# Reading a nanobody interface with serine acetyltransferase

The target is a bacterial serine acetyltransferase: MMLLDIERWSKQYYYSSNIYFQLVYLLKFCPSFRNIFYFRCSNIPNIIQNIFCRPDPNFYIADYIPNTFNCIEGGGIFVVHSFGTRIRAKYIGYGCIFRQLTTIGVKSTDRPLEVPTILNNVDFGANVCCFGNITIGNNVVIGAGSVVTKDVPDNAIVAGNPARIIGYRNI

The starting nanobody, numbered sequentially along its chain: QVQLQESGGGLVQPGGSLRLSCAASGTTVSTSLMGWYRQAPGKERELVASIYRNGYIKYAESVEGRFTISRDNVKNTLYLQMNSLKPEDTAMYYCRDLTRNSWGQGTQVTVSS

In silico complex, binder last:
């Protein structure tokens, strides 16, 4: 059940207090929500995806997980804008926010399984690059245009290329 | 409510071994992202090792080849086998449920001749 996703997306795209009708609305009118839904339900064949409307072709979530498990283990994932965003992660916690032109994935093609772990309540700015076998802590904010290639501690605010800690959020 | 209780710390000579244990309640170690962190005096906590729900394991470069993370689903316990210990491994070691952001109290590991 994607209850937390429905709740998070309902803050932006509200239709009904009935969870079933709200889900159907999001699936019908929010192409980037479809990408998240189909990725969580990884056993849905492409033919069935065409029946339920196609996902956004300019938003991609990869299954670089070595097993059958989806990397998105937390609920409440939201994509403000999805154009040009590609996500390859081992783990994504709850409440994460992604924006356009953001790349999360491998640092080197020689190490194709070395992708990031993203904990809870991480807020990605637009045009962020986040690469390698790194861990992004809880409640992190990543400024737009940042290049993140090292672990980020909980509650940090990072920005720049290469990204540096520029502050910490209040807990 | 998640509770994590570490044990197995102590004083050991360089080159020695220790096995840390983390008994968990209120969470299931086999279905959670679990990890070990350490904090040396005057330094920030750092990730030592993590084990993912699907069994994937990540190690810090400084411990890879020397440390082994594992879990026991029956005992609901996380382990860290530490071999070839060095003085720089001296730290307080913490068990963490990364999924729920819960920490244990820590167990001290001291590597000294």
């Amino acid at each position: 059940m994607m209850l937390l996703d429905i709740e998070r997306w309902s803050k932006q795209y509200y239709y009904s207090s009935n969870i079933y009708f709200q889900l159907v609305y999001l699936l019908k009118f929010c192409p980037s929500f479809r990408n998240i839904f189909y990725f969580r339900c990884s056993n849905i064949p492409n033919i069935i995806q065409n029946i339920f409307c196609r996902p956004d072709p300019n938003f991609y979530i990869a299954d670089y997980i070595p097993n059958t498990f989806n990397c998105i283990e937390g609920g409440g994932i939201f994509v403000v804008h999805s154009f040009g965003t590609r996500i390859r992660a081992k783990y994504i916690g709850y409440g994460c926010i992604f924006r356009q032109l953001t790349t999360i994935g491998v640092k080197s093609t020689d190490r194709p399984l070395e992708v990031p772990t993203i904990l809870n309540n991480v807020d990605f700015g637009a045009n962020v690059c986040c690469f390698g076998n790194i861990t992004i802590g809880n409640n992190v904010v990543i400024g737009a245009g940042s290049v993140v290639t090292k672990d980020v501690p909980d509650n940090a605010i990072v920005a720049g290329n290469p990204a540096r800690i520029i502050g910490y959020r209040n807990i | 409510q998640v509770q994590l209780q570490e044990s197995g710390g102590g004083l050991v000579q360089p080159g020695g071994s220790l096995r840390l244990s983390c008994a968990a309640s209120g969470t299931t170690v086999s279905t959670s992202l679990m990890g070990w962190y350490r904090q040396a005096p005057g330094k920030e906590r750092e990730l030592v090792a993590s084990i993912y729900r699907n069994g994937y394991i990540k190690y810090a470069e400084s411990v890879e080849g020397r440390f082994t993370i594992s879990r026991d689903n029956v005992k609901n316990t996380l382990y860290l086998q530490m071999n070839s210990l060095k003085p720089e491994d001296t730290a307080m070691y913490y068990c963490r449920d990364l999924t729920r952001n819960s920490w244990g109290q820590g167990t001290q590991v001291t590597v000294s001749s």

Every structure and effect on binding described here comes from computation, with no experimental measurement behind it.

## Trial 1: Binder position 33

As a result of changing leucine 33 to proline, predicted affinity falls sharply. In the starting design, our first reference, this CDR1 leucine rests against the target's Tyr91. The variant cannot be placed reliably on the target, perhaps because proline reaches less far and constrains the backbone.

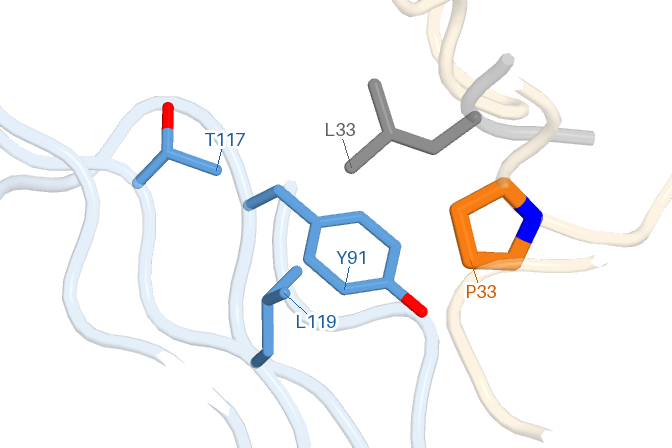
Leucine 33 to proline near Tyr91, Thr117 and Leu119, with the old side chain gray, the new one orange and target residues blue. Throughout, dashed lines are the polar contacts of just the one model drawn; some don't hold up in repeat predictions, and the text doesn't count them.

## Trial 2: Binder position 33

Changing leucine 33 to phenylalanine appears to boost predicted binding. The ring keeps the contact with the target's Tyr91 and extends to Thr117, plausibly covering more nonpolar surface. Elsewhere, the binder's framework residue Glu44 meets the target's Tyr168. This design becomes the reference.

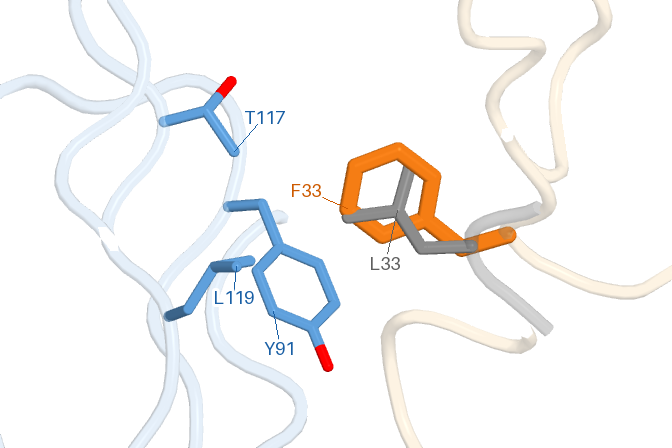
Leucine 33 to phenylalanine, with the target's Tyr91, Thr117 and Leu119.

## Trial 3: Binder positions 56 and 99

The likely effect of changing tyrosine 56 to phenylalanine and threonine 99 to tyrosine is that predicted binding gets much weaker. In the reference, Tyr56 in CDR2 lies against the target's Lys90 and hydrogen-bonds to Asn133. Thr99 in CDR3 bonds to the target's Tyr91 and, through its backbone, to Asn120. The variant has no dependable binding position, and this trial alone cannot separate the lost hydroxyl at 56 from the added bulk at 99.

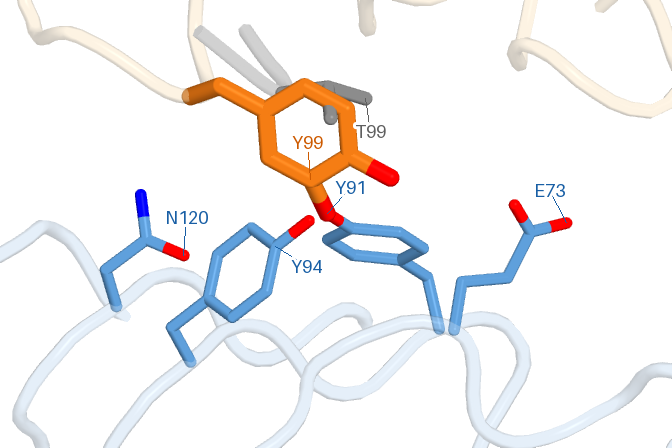
Threonine 99 to tyrosine, with the target's Glu73, Tyr91, Tyr94 and Asn120.

## Trial 4: Binder position 98

With leucine 98 changed to methionine, computed affinity increases. Both side chains contact the target's Leu119 from CDR3, but flexible methionine may fit it more comfortably. The binder's Phe33 now reaches Leu119 too, while Asn101 trades its hydrogen bond to the target's Asn138 for simple contact, and Glu44 leaves Tyr168. Met98 is carried into the new reference.

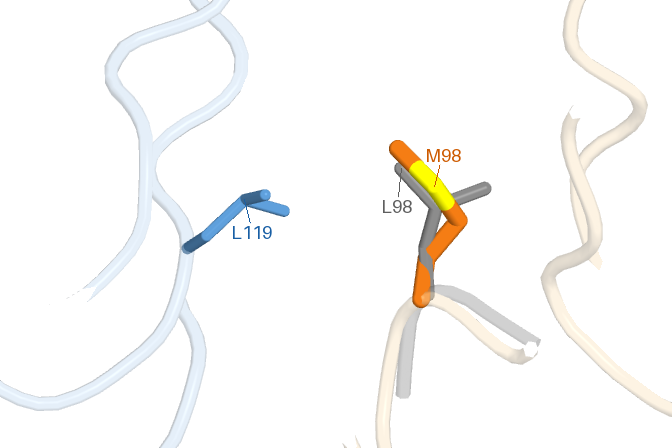
Leucine 98 to methionine, beside the target's Leu119.

## Trial 5: Binder position 52

Changing tyrosine 52 to valine appears to compromise modelled binding severely. This CDR2 tyrosine lies across the target's Lys90, Tyr91 and Thr117, and hydrogen-bonds to Thr117. With valine, no convincing complex emerges. Its short, branched side chain probably cannot span the surface that the ring covers.

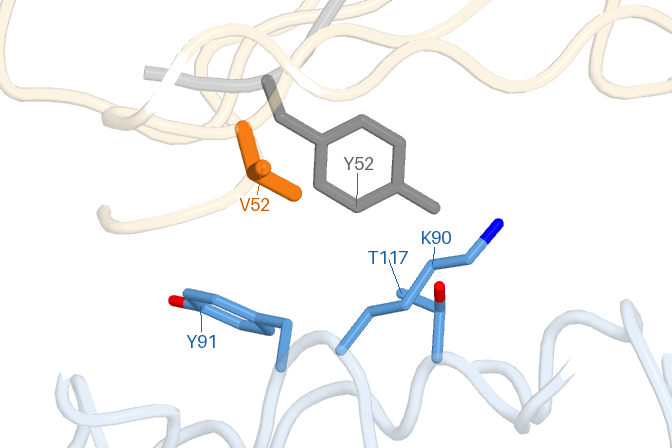
Tyrosine 52 to valine, with the target's Lys90, Tyr91 and Thr117.

## Trial 6: Binder positions 52 and 56

The expected effect of changing tyrosine 52 to arginine and tyrosine 56 to glutamate is that binding gets far weaker. Both original rings lean on the target's Lys90, and the nanobody's placement becomes uncertain without them. Charged groups may be poor replacements for flat surfaces against lysine's hydrocarbon stem, though neither substitution can be blamed individually.

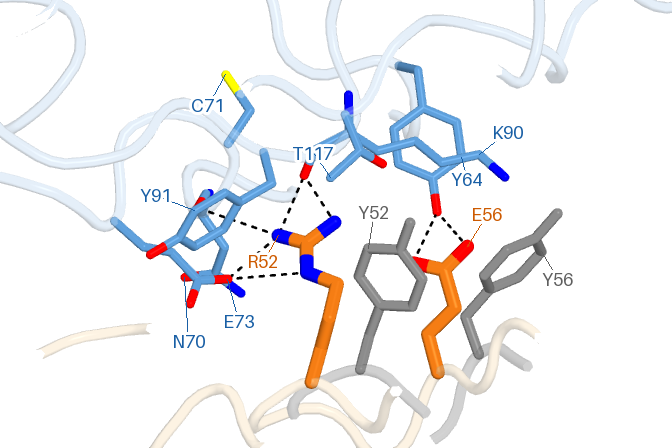
Tyrosine 52 to arginine and tyrosine 56 to glutamate, with target residues including Tyr64, Glu73, Lys90 and Thr117.

## Trial 7: Binder positions 52 and 54

After changing tyrosine 52 to serine and asparagine 54 to phenylalanine, predicted affinity drops steeply. Asn54 in CDR2 only grazes the target's Tyr64 and Cys71, whereas Tyr52 makes broad contact. Again, the bound arrangement is unresolved. The valine result suggests that shrinking position 52 could be enough, leaving the effect of Phe54 unknown.

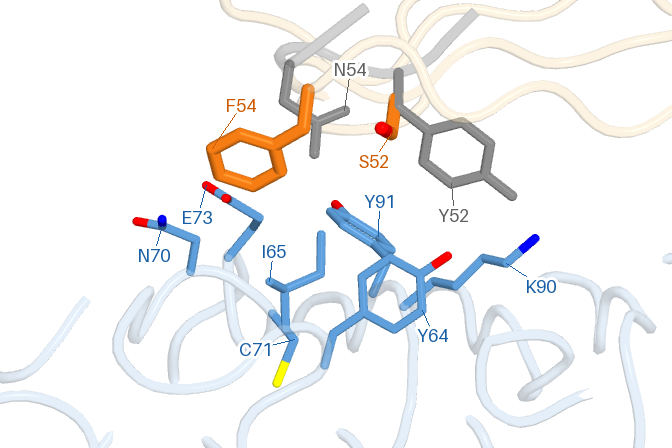
Tyrosine 52 to serine and asparagine 54 to phenylalanine, with target residues including Tyr64, Cys71, Lys90 and Tyr91.

## Trial 8: Binder position 101

Changing asparagine 101 to valine appears to damage predicted binding badly. Valine still touches the target's Asn138 from CDR3, but hydrogen bonds disappear elsewhere: binder Tyr56 loses its bond to Asn133, and binder Thr99 now merely rests against Tyr91. A branched, nonpolar residue may suit this polar spot poorly and shift the wider interface.

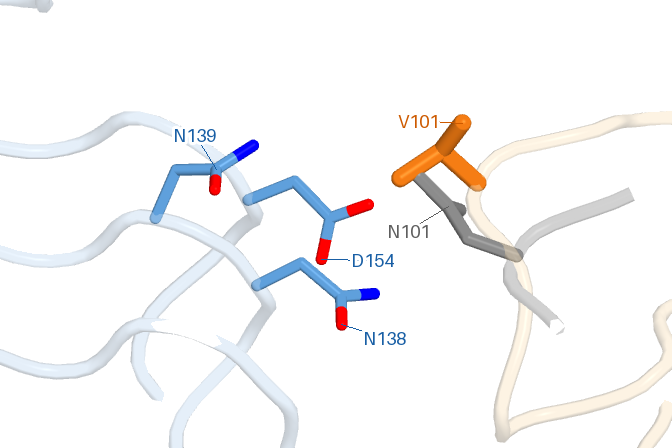
Asparagine 101 to valine, with the target's Asn138, Asn139 and Asp154.

## Trial 9: Binder position 33

The likely effect of changing phenylalanine 33 to glycine is a large loss of computed affinity. Glycine has no side chain to cover the target's Tyr91, Thr117 and Leu119, and the prediction settles on no clear complex. Together with proline, this suggests that the position needs a substantial hydrophobic side chain.

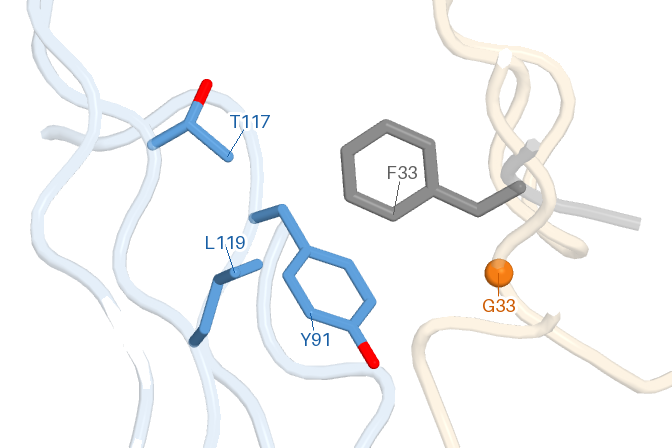
Phenylalanine 33 to glycine, with the target's Tyr91, Thr117 and Leu119.

## Trial 10: Binder position 56

With tyrosine 56 changed to phenylalanine on its own, computed affinity holds. The ring gives up the target's Lys90 and the hydrogen bond to Asn133 but finds Ile65, while binder Glu44 regains Tyr168. The hydroxyl seems dispensable, which points to Tyr99 as the likelier problem in trial 3, although that reference lacked Met98. The reference keeps Tyr56.

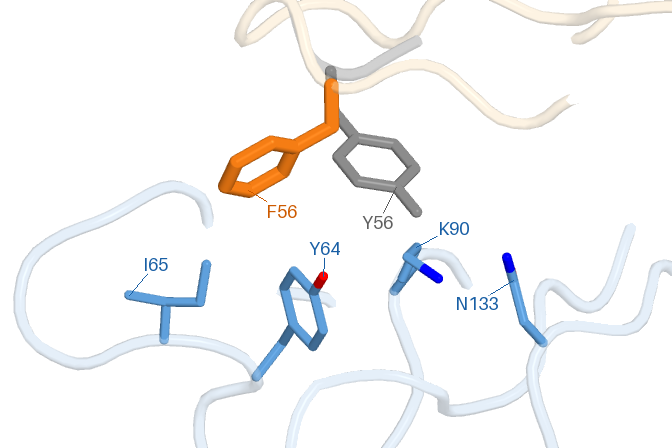
Tyrosine 56 to phenylalanine, with the target's Tyr64, Ile65, Lys90 and Asn133.

## Trial 11: Binder positions 33 and 99

Changing phenylalanine 33 to leucine and threonine 99 to lysine appears to improve modelled binding. Lys99 exchanges threonine's hydrogen bond to the target's Tyr91 for a salt bridge with Glu73, keeping the backbone bond to Asn120. Leu33 retains only Tyr91. Binder Lys58 also loses its bond to the backbone of the target's Asn133, and binder Asn101 sits less snugly against Asn138.

The new charge pair is an attractive explanation, since leucine trailed phenylalanine earlier, but the substitutions are not tested separately here. Both enter the reference.

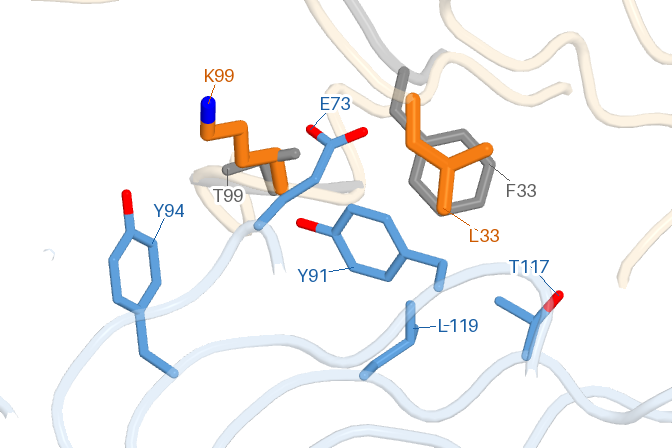
Threonine 99 to lysine and phenylalanine 33 to leucine, with target residues including Glu73, Tyr91, Thr117 and Leu119.

## Trial 12: Binder positions 56 and 96

The likely effect of changing tyrosine 56 to histidine and arginine 96 to serine is that predicted binding gets far weaker. His56 leaves the target's Lys90 and Asn133 for Tyr64 and Ile65, hydrogen-bonding to Tyr64. Ser96 in CDR3 finds no lasting partner, so arginine's salt bridge to the target's Asp154 is gone. Binder Lys99 loses its bridge to Glu73 as well. These broken charge pairs may explain the drop, but neither substitution is isolated.

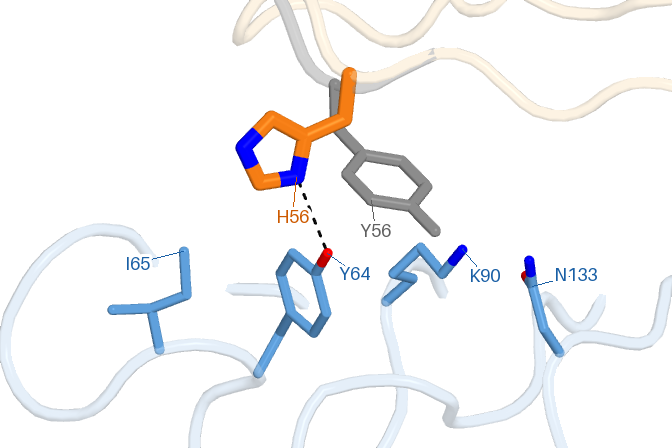
Tyrosine 56 to histidine, with the target's Tyr64, Ile65, Lys90 and Asn133.

## Trial 13: Binder position 101

As a result of changing asparagine 101 to isoleucine, predicted affinity decreases greatly. In this reference, Asn101 hydrogen-bonds to the target's Asn138, whereas isoleucine only brushes Asn138 and Asn139. The backbone of binder Met98 picks up a bond to Asn138, but Lys99 loses the target's Glu73. As with valine, a branched hydrophobic residue here seems to unsettle contacts beyond its own.

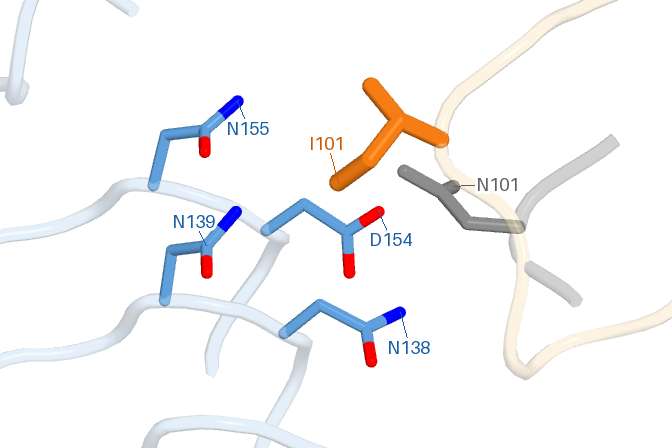
Asparagine 101 to isoleucine, with the old binder laid onto the new pose and the target's Asn138, Asn139, Asp154 and Asn155 drawn.

## Trial 14: Binder position 31

Changing threonine 31 to tyrosine appears to be neutral for computed binding. This CDR1 threonine only skims the target's Glu73, and tyrosine makes no consistent contact, so there seems little to lose or gain. The reference is unchanged.

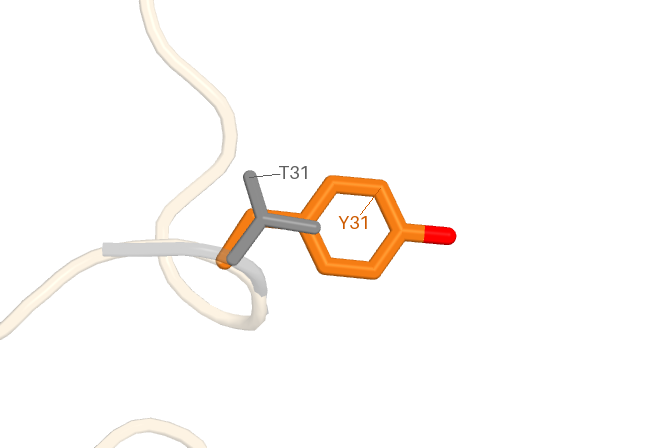
Threonine 31 to tyrosine, with no target residue close enough to be drawn.

## Trial 15: Binder position 52

The likely effect of changing tyrosine 52 to phenylalanine is that modelled binding gets neither stronger nor weaker. The hydrogen bond to the target's Thr117 disappears, but the ring still covers Lys90 and Thr117, and binder Asn101 settles against Asn138. Set beside valine, this suggests that the ring matters more than the hydroxyl. Tyr52 stays in the reference.

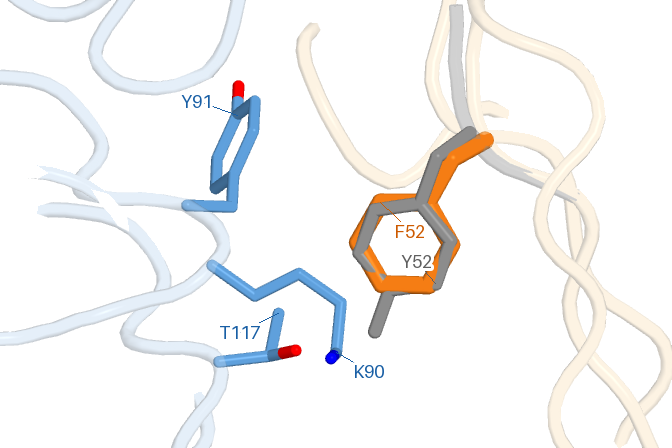
Tyrosine 52 to phenylalanine, with the target's Lys90, Tyr91 and Thr117.

## Trial 16: Binder positions 58 and 99

After changing lysine 58 to tyrosine and lysine 99 to threonine, modelled affinity decreases. Tyr58 in CDR2 still touches the target's Asn133 but lacks lysine's hydrogen bond to Thr135 and salt bridge to Asp151. Thr99 returns to the target's Tyr91 at the expense of the Glu73 bridge. Removing positive charges from acidic partners probably hurts, though each substitution's share is unknown.

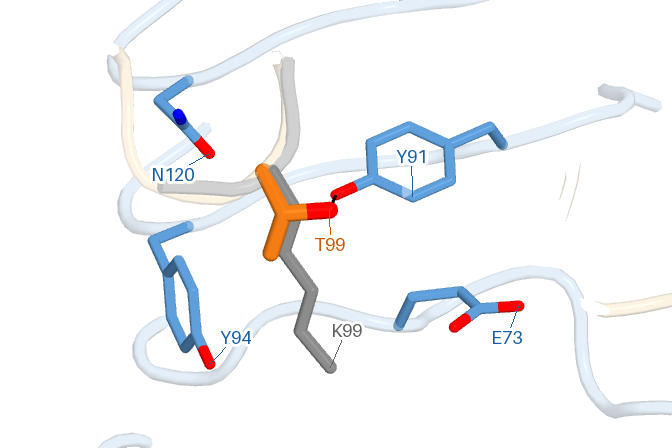
Lysine 99 to threonine, with the target's Glu73, Tyr91, Tyr94 and Asn120.

## Trial 17: Binder positions 53 and 54

Changing arginine 53 to lysine and asparagine 54 to aspartate appears to leave predicted binding about level. Lys53 in CDR2 preserves the salt bridge to the target's Glu73, with less surface contact. Asp54 hydrogen-bonds to the target's Tyr64, which asparagine only grazed. Keeping the positive charge may be sufficient at 53, or the changes may offset each other. Neither is kept.

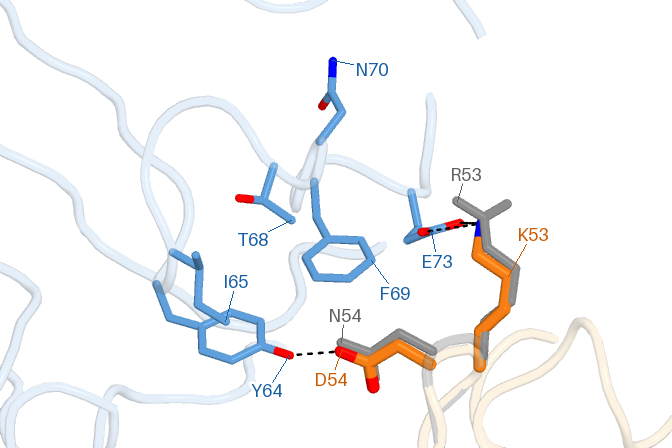
Arginine 53 to lysine and asparagine 54 to aspartate, with target residues including Tyr64, Ile65 and Glu73.

## Trial 18: Binder position 101

The expected effect of changing asparagine 101 to aspartate is essentially unchanged binding. Aspartate keeps the hydrogen bond to the target's Asn138, although it brings a negative charge near Asp154. Its similar shape and polarity probably explain why it is tolerated where valine and isoleucine are not. The reference keeps Asn101.

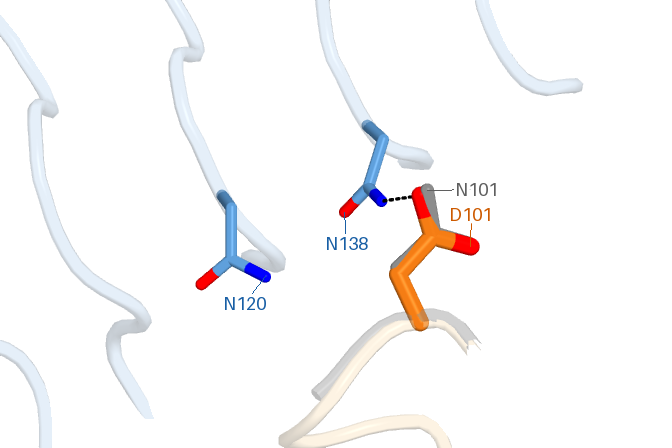
Asparagine 101 to aspartate, with the target's Asn120 and Asn138.

## What this target wants

The best design comes from trial 11, with a confidently modelled interface and far better predicted binding than the start. Since position 33 has returned to leucine, only leucine 98 to methionine and threonine 99 to lysine remain.

Its sequence is: QVQLQESGGGLVQPGGSLRLSCAASGTTVSTSLMGWYRQAPGKERELVASIYRNGYIKYAESVEGRFTISRDNVKNTLYLQMNSLKPEDTAMYYCRDMKRNSWGQGTQVTVSS

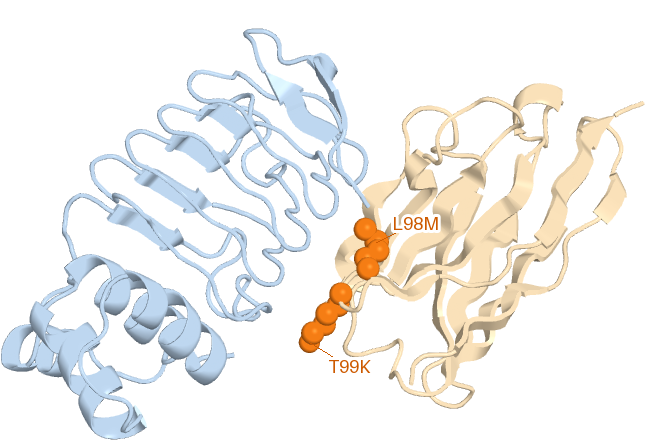
The final complex, with the target pale blue, the binder pale orange and side chains that differ from the start as orange spheres.

The predictions favor hydrophobic cover for the target's Lys90, Tyr91, Thr117 and Leu119. On the binder, that means leucine or phenylalanine at 33, an aromatic ring at 52 and methionine at 98. Tyrosine and phenylalanine serve about equally at 52, and also at 56.

Around that patch, they favor positive side chains facing the target's acids: arginine or lysine at 53 and lysine at 99 for Glu73, Lys58 for Asp151, and Arg96 for Asp154. This evidence is less direct, because these positions change only in paired substitutions. Binder position 101 does best with a small polar partner for the target's Asn138, either asparagine or aspartate.

The predictions argue against proline or glycine at 33, losing the ring at 52, valine or isoleucine at 101, stripping away the salt bridges and, more tentatively, tyrosine at 99.